# An antibody Fv against the UPF0235 protein DCY48_00900

The target, from a Candidatus Magasanikbacteria bacterium: MQRISITVAPRSSTNTFVGLLPDGSVKIKLRAVPADGEANKALVSFLSKTWHVRKTDMRIISGFSSRKKILEIQDDTFSLDAALKLFQNKH

The starting antibody Fv: VH: DVQLVESGGGLVQPGGSRKLSCAASGFTFSDYGMHWVRQAPEMGLEWVAYIDYDGSEKYYGDTVKGRFTISRDNPKNTLFLQMTSLRSEDTAMYYCARFDSTVNTLIYALDYWGQGTSVTVSS VL: NIMLTQSPSSLAVSAGERVTMSCKSTQSLFMPNVQKENLAWYQQKPGQSPKLLIYWASNRYSGVPDRFTGSGSGTDFTLTINSVQPEDLAVYYCHQSGAQSTFGGGTKLEIK

Predicted starting complex, target first:
Amino acid sequence: MQRISITVAPRSSTNTFVGLLPDGSVKIKLRAVPADGEANKALVSFLSKTWHVRKTDMRIISGFSSRKKILEIQDDTFSLDAALKLFQNKH
Amino acid sequence: DVQLVESGGGLVQPGGSRKLSCAASGFTFSDYGMHWVRQAPEMGLEWVAYIDYDGSEKYYGDTVKGRFTISRDNPKNTLFLQMTSLRSEDTAMYYCARFDSTVNTLIYALDYWGQGTSVTVSS
Amino acid sequence: NIMLTQSPSSLAVSAGERVTMSCKSTQSLFMPNVQKENLAWYQQKPGQSPKLLIYWASNRYSGVPDRFTGSGSGTDFTLTINSVQPEDLAVYYCHQSGAQSTFGGGTKLEIK
Repeated sequence: MQRISITVAPRSSTNTFVGLLPDGSVKIKLRAVPADGEANKALVSFLSKTWHVRKTDMRIISGFSSRKKILEIQDDTFSLDAALKLFQNKH
Repeated sequence: DVQLVESGGGLVQPGGSRKLSCAASGFTFSDYGMHWVRQAPEMGLEWVAYIDYDGSEKYYGDTVKGRFTISRDNPKNTLFLQMTSLRSEDTAMYYCARFDSTVNTLIYALDYWGQGTSVTVSS
Repeated sequence: NIMLTQSPSSLAVSAGERVTMSCKSTQSLFMPNVQKENLAWYQQKPGQSPKLLIYWASNRYSGVPDRFTGSGSGTDFTLTINSVQPEDLAVYYCHQSGAQSTFGGGTKLEIK
């Protein structure tokens, strides 16, 4: 079980990773509007597809209404470093 | 080639104001966070401020918080530092520097620096 | 705030000698999300802007000679120059890129 700090930028032109912010969070652009349910659903869908983690193995445990969120991943084989490198190689 | 060129320095009186500019070229400016770093004469480096690629996150060093404002104009590829209530302790060479935290390279450090612009606060 | 303390403040060596300088932080610089140490080294030659040497504690930046080696973890970090060259005359700074970014006080290297 791993916890990832995320900073969301909604209303973007694309869903994509930007990089790693100074606070240690992963900055992610989402097309979705800032409404809590839509942004959160879009985030989980994007990460599930991109990181190859089942949606049922991911949940937002903090920051439901905030651009700064904590995502919990119930996959002991998941590595953020590896996931970012995999994304880089395909894009 | 990546270039960062600072301007707007010069002599200013205590209590005065000054706005520095940093013109960026040779890279996609809006993909990168940016820093201001200063160096007083014969002294070490002091971090001043940070702004994220889209301007949504800003951080300031304790010595300048409340007096300096970092900003950016991404369409014009320009970084700014608005300085107010200037003191003699603010006399320094001011550098802008690129922070590379992008997914592709993820250096997480200041990989390009400008040549600096000098600010002297003196009566 | 994380403070970085560099030692020695200055040193002088002959060309060809091995140099080691230290950077110590008041808090761990380990970033669990990426399993890396948030510590970089910069070189500032006289009259020049700083240049990146080492990032993530041990990775040489593009174009940096392999005589420069970064090492360490947690709170204790080292920059080593295996065979000092005359052009290595500079002040060396360590740096952490947190929300309150900080630099060390610098180590001045002179060549006898």

The site comprised a target strand running from F17 to L21, a loop carrying P22 and D23, the basic residues K27, K29, R67 and K68, and a helical surface from L80 to Q88. Binder residues are marked HC (heavy chain) or LC (light chain) and numbered sequentially along each chain; unmarked residues belong to the target. All structures, and every verdict on whether a substitution helped binding, came from computation rather than experiment.

## CDR-H2 and the surroundings of L20 and P22

Round 1 combined HC D54->N with HC Y59->L. The aspartate had formed a salt bridge with K27, and the tyrosine had packed against P22. The pair ranked far lower than the starting design. No reliable pose emerged, so the loss of the charge, the ring or both could have been responsible.

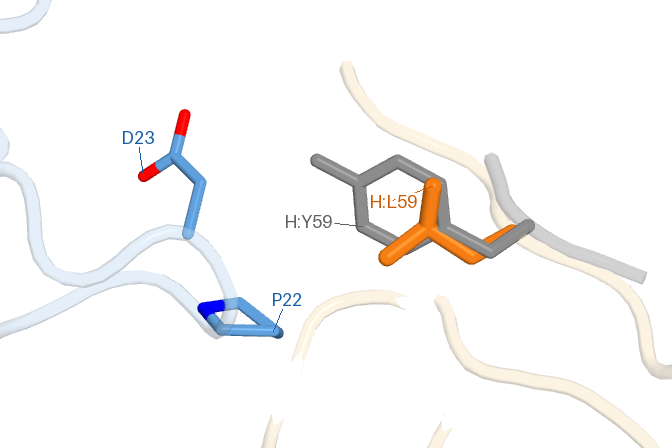
HC Y59->L near P22 and D23, with the old side chain gray, the new one orange and target residues blue. Dashes in these pictures mark polar contacts in a single prediction; a bond that most other predictions lack is treated as absent in the text.

Round 2 tried HC F99->Y, on a CDR-H3 ring that lay against P22. Computed binding went down. Tyrosine still touched P22, so the contacts offered no explanation; the added hydroxyl may have been awkward to accommodate.

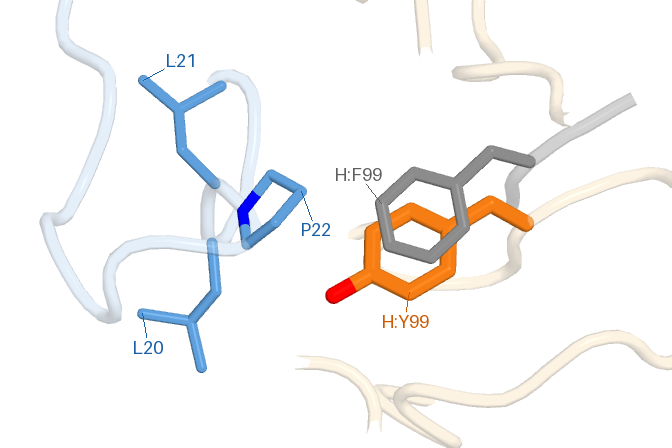
HC F99->Y beside L20, L21 and P22.

In round 3, HC L106->V shortened a side chain resting on L20. It was predicted to be deleterious. The pose became uncertain, but valine may have lacked the reach for this hydrophobic contact.

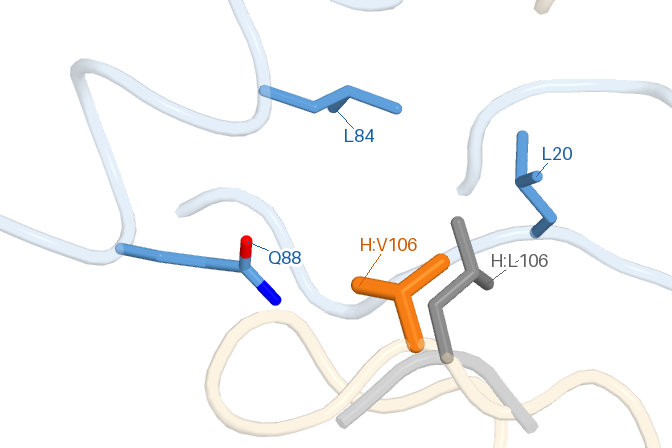
HC L106->V with L20, L84 and Q88.

Round 4 made LC G98->Q, where a CDR-L3 glycine grazed P22. The modelled interface deteriorated. Glutamine made no closer contact, and HC Y108 lost its hydrogen bond to the P22 backbone, suggesting that the added side chain disturbed its surroundings.

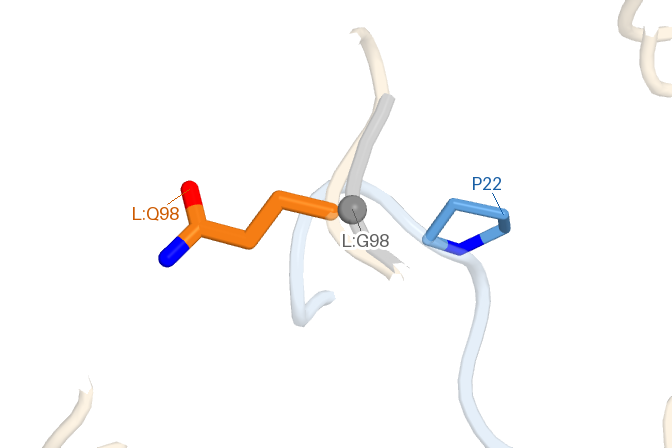
LC G98->Q next to P22.

Round 5 paired HC D52->R with HC D54->N, replacing aspartates that both bridged to K27. The variant scored far below the starting design. Its pose could not be trusted, though removing negative charge and adding a positive one beside a lysine would plausibly be costly.

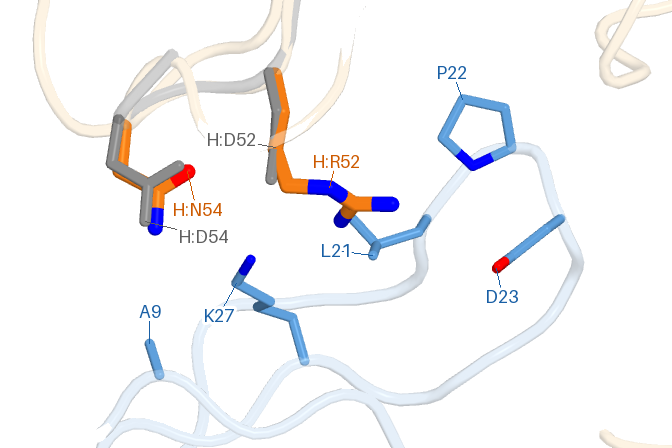
HC D52->R and HC D54->N laid onto the earlier design's pose, with A9, L21, P22, D23 and K27.

Round 6 tested HC Y59->R alone, exchanging the ring on P22 for a flexible cation. It ranked lower, with no dependable pose. Aromatic faces pack well against proline, and losing this one could have contributed both here and in round 1.

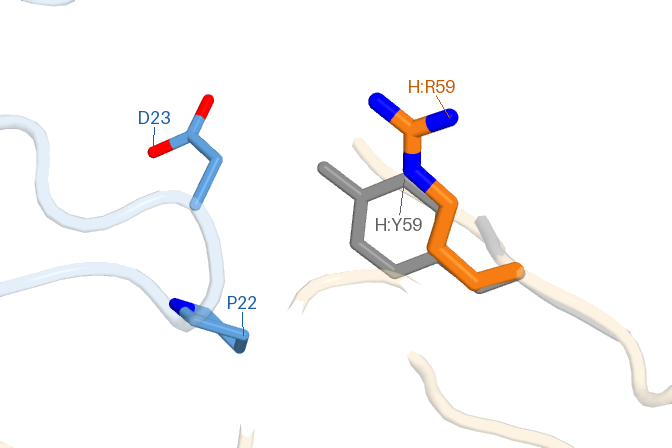
HC Y59->R near P22 and D23.

## The light-chain loops

Round 7 introduced LC A99->P, where alanine had only brushed P22. The modelled interface improved, and this became the best design so far. Proline packed against P22 and D23, probably filling space while stiffening CDR-L3.

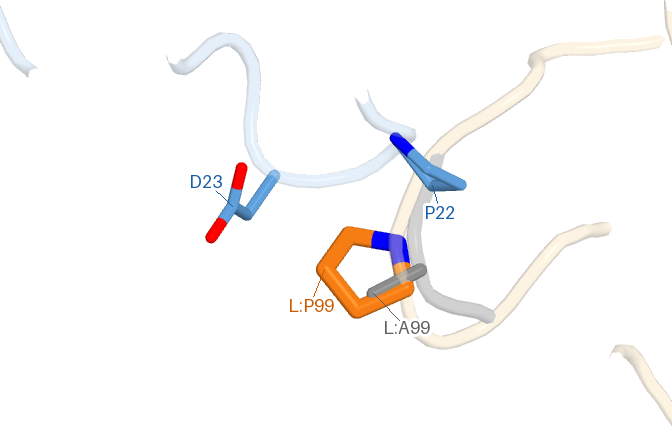
LC A99->P with P22 and D23.

In round 8, LC N33->Q lengthened a CDR-L1 residue that hydrogen-bonded to the G24 backbone and packed on L80. It was predicted to be beneficial and was carried forward. Glutamine kept both contacts, while HC V103 gained packing against V18 and L84. The longer side chain may have let the Fv settle more snugly.

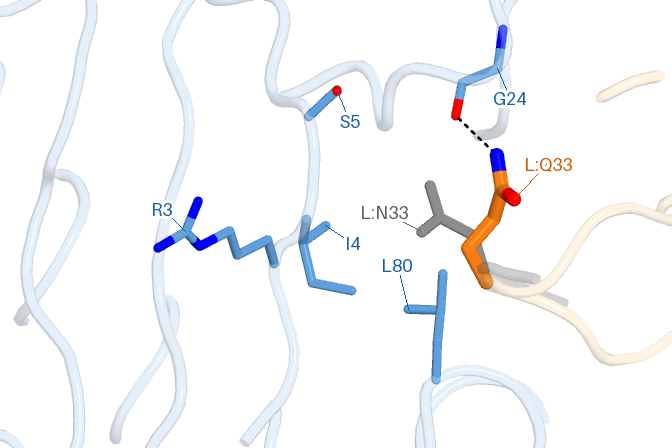
LC N33->Q among R3, I4, S5, G24 and L80.

Round 9 returned to the glycine at the edge of P22 with LC G98->L. Computed binding fell sharply. Leucine packed on P22 and D23, but backbone hydrogen bonds from HC S101 to L20 and HC Y108 to P22 disappeared, as did the LC P99 contact with D23. Like glutamine, it seemed too bulky: new contacts can displace more valuable ones.

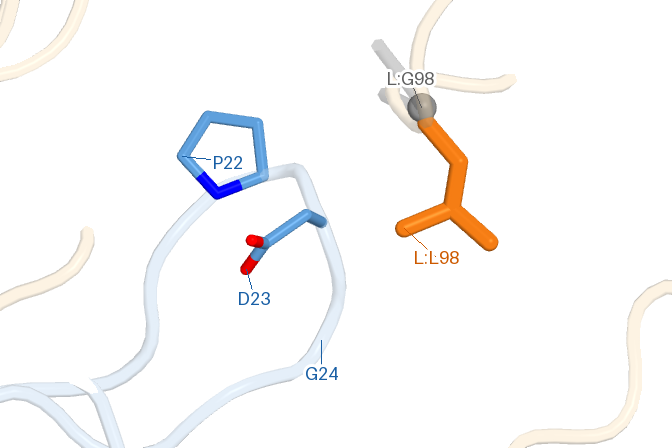
LC G98->L with P22, D23 and G24.

## CDR-H3 along the target strand

Round 10 joined HC V103->S with HC Y108->N. The valine had packed against F17, V18, L84 and F87, with its backbone hydrogen-bonded to V18 and Q88. The tyrosine had covered L20 and L21 and hydrogen-bonded to the L21 and P22 backbones. Together the substitutions scored below the best design so far. Serine kept part of the valine's contacts and added a hydrogen bond to the F17 backbone, but asparagine hardly reached L20. Reduced hydrophobic packing was a likely cause, at either position or both.

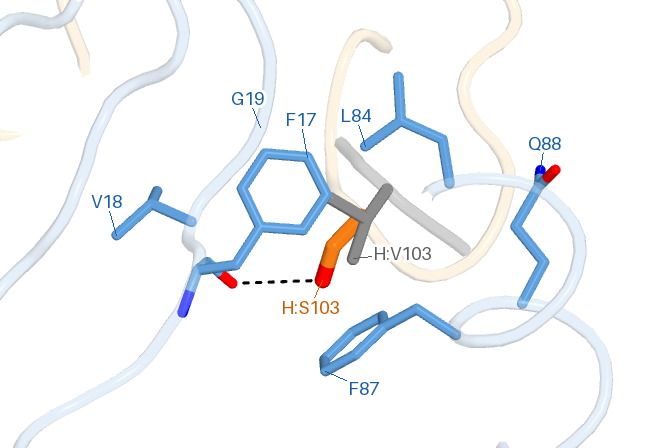
HC V103->S with F17, V18, G19, L84, F87 and Q88.

Round 11 made HC T102->S, at a residue that skimmed V18 and G19. The prediction was essentially neutral, and threonine stayed. Serine sat just as loosely, suggesting that the methyl group contributed little.

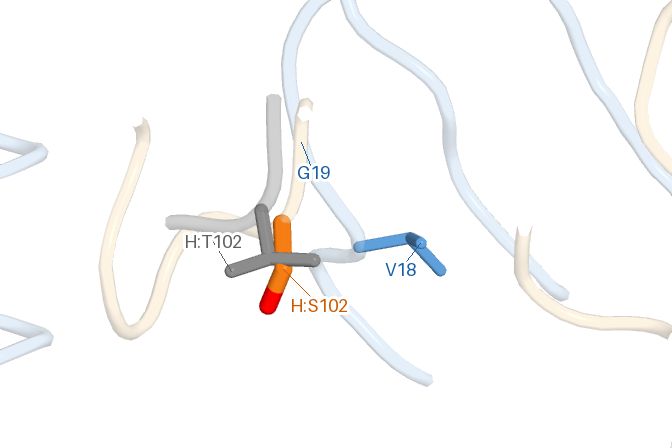
HC T102->S beside V18 and G19.

## CDR-H2 and its neighbors, from P22 to the basic patch

In round 12, HC Y50->L replaced another ring bordering P22. The design ranked lower. Leucine still met P22, but HC F99 lost that contact, HC Y108 left L21, and LC Q33 shifted from L80 toward I4 and S5. The tyrosine may have helped hold its neighbors in position.

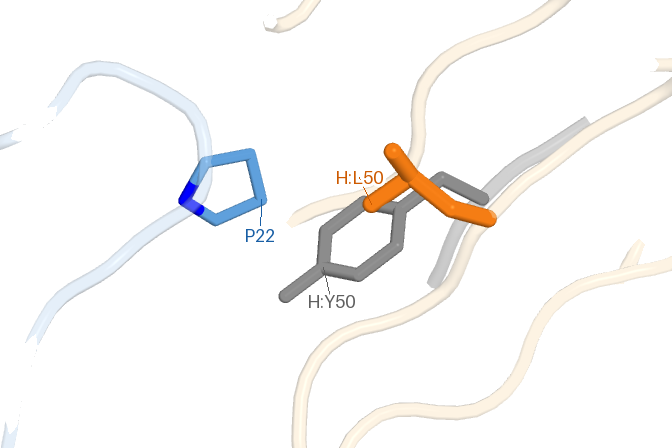
HC Y50->L next to P22.

Round 13 tried HC S56->N. The serine, initially hydrogen-bonded to K27, by now only grazed K27 and R67. Computed binding hardly moved, and the substitution was not kept. Asparagine brushed R67 and HC Y53 lost its packing on K29; a neutral amide apparently offered no advantage.

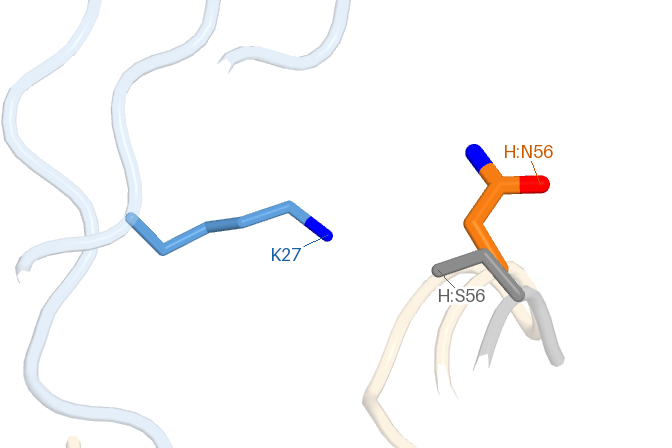
HC S56->N near K27.

Round 14 made HC Y50->F, removing only the hydroxyl from this partner of P22. The modelled interface deteriorated. Packing on P22 persisted, so the contacts did not explain the result. With leucine also ranking lower, the hydroxyl seemed to matter, perhaps within the antibody itself.

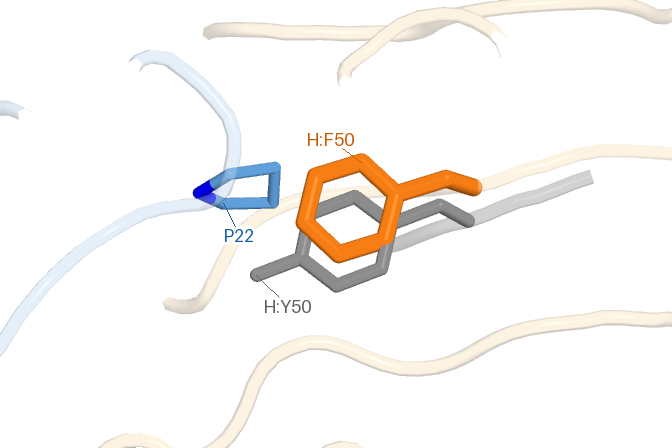
HC Y50->F next to P22.

Round 15 combined HC Y53->D with HC S56->D. The tyrosine had lain against K27 and K29, and the serine had only lightly met K27 and R67. The pair scored above the best design so far and replaced it. HC D53 formed salt bridges with K27 and K29, and HC D56 with R67. Charge complementarity was the likely reason, though neither substitution was tested alone.

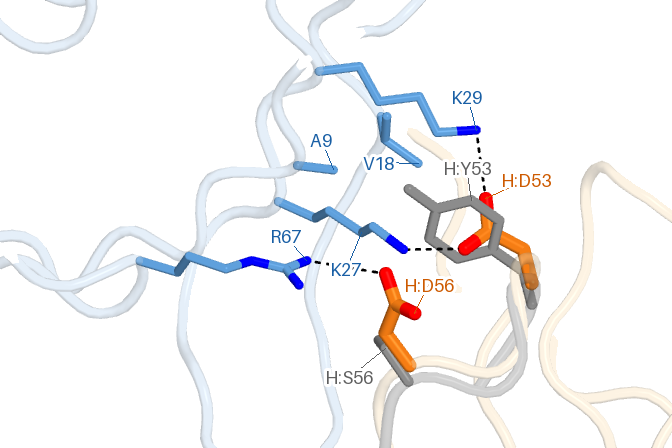
HC Y53->D and HC S56->D with A9, V18, K27, K29 and R67.

Round 16 made LC S97->A, at a CDR-L3 residue in marginal contact with P22. It ranked about level, so serine remained. Alanine was equally peripheral, and the hydroxyl appeared dispensable.

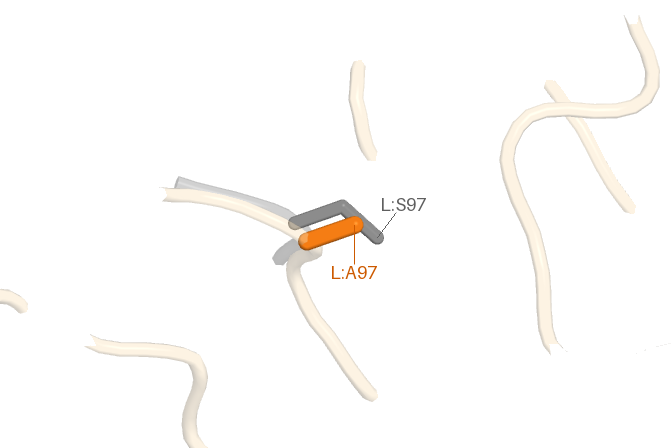
LC S97->A, with no target residue close enough to be drawn.

In round 17, HC D56->E extended the acid bridging to R67. This was predicted to be neutral, and aspartate was retained. Glutamate kept the salt bridge and added packing on R67, suggesting that either length could deliver the charge.

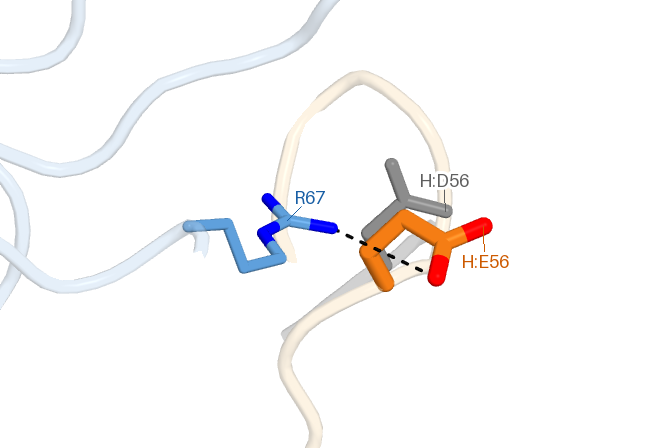
HC D56->E beside R67.

Round 18 paired HC D52->G with HC Y108->Q. The aspartate had bridged to K27, while the tyrosine had packed on L20 and L21 and bonded to the L21 and P22 backbones. Computed binding went down. Glycine made no stable contact, and glutamine kept only the L20 packing and the L21 hydrogen bond. HC E57 switched from K68 to K27, and HC V103 lost its packing on V18 and L84. Either substitution could have loosened the fit.

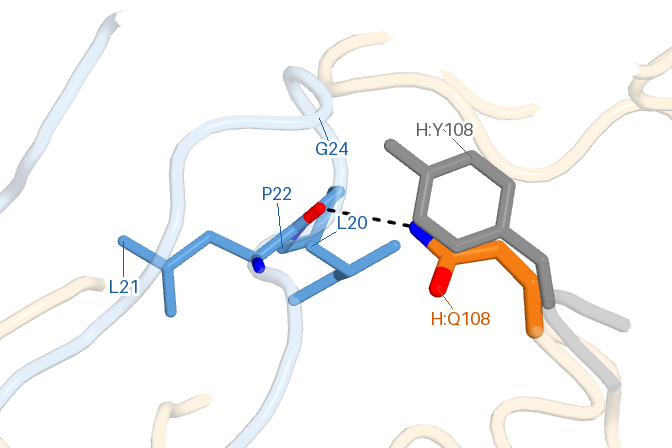
HC Y108->Q with L20, L21, P22 and G24.

## What the target wants from a binder

The best design overall came from round 15 and carried LC A99->P, LC N33->Q, HC Y53->D and HC S56->D. It ranked far above the start, with a confidently predicted interface.

Its sequence: VH: DVQLVESGGGLVQPGGSRKLSCAASGFTFSDYGMHWVRQAPEMGLEWVAYIDDDGDEKYYGDTVKGRFTISRDNPKNTLFLQMTSLRSEDTAMYYCARFDSTVNTLIYALDYWGQGTSVTVSS VL: NIMLTQSPSSLAVSAGERVTMSCKSTQSLFMPQVQKENLAWYQQKPGQSPKLLIYWASNRYSGVPDRFTGSGSGTDFTLTINSVQPEDLAVYYCHQSGPQSTFGGGTKLEIK

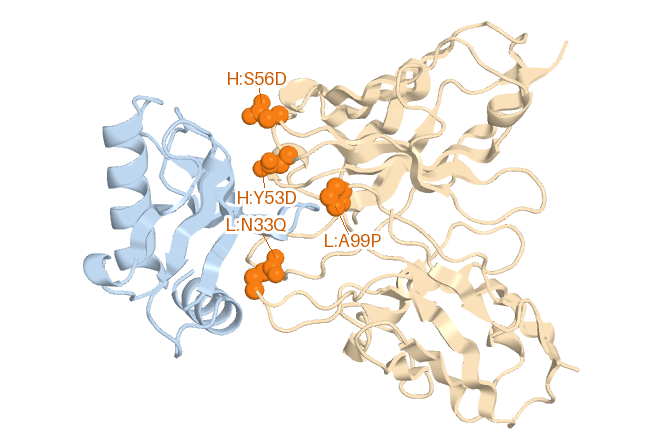
The final complex, with the target pale blue, the binder pale orange and side chains that differ from the start as orange spheres.

The predictions favored an acidic CDR-H2 facing the basic patch: HC D52, D53 and D54 at K27, HC D53 also at K29, aspartate or glutamate at HC 56 for R67, and HC E57 at K68. Around P22 they favored rings, specifically HC Y50, Y59 and F99 and LC P99, with glycine left at LC 98.

Along the strand, the preferred design kept hydrophobic HC V103, L106 and Y108, together with hydrogen bonds to the backbones of V18, L20, L21 and P22. LC Q33 reached G24 and L80, and LC K36 paired with D81. HC 102 and LC 97 tolerated the small changes tried.

The predictions argued against bulk at LC 98, shortening HC L106, and altering the aromatics around P22, even by a hydroxyl. They also disfavored removing acids near K27 or shrinking HC V103 and Y108, although those changes were only tested in pairs.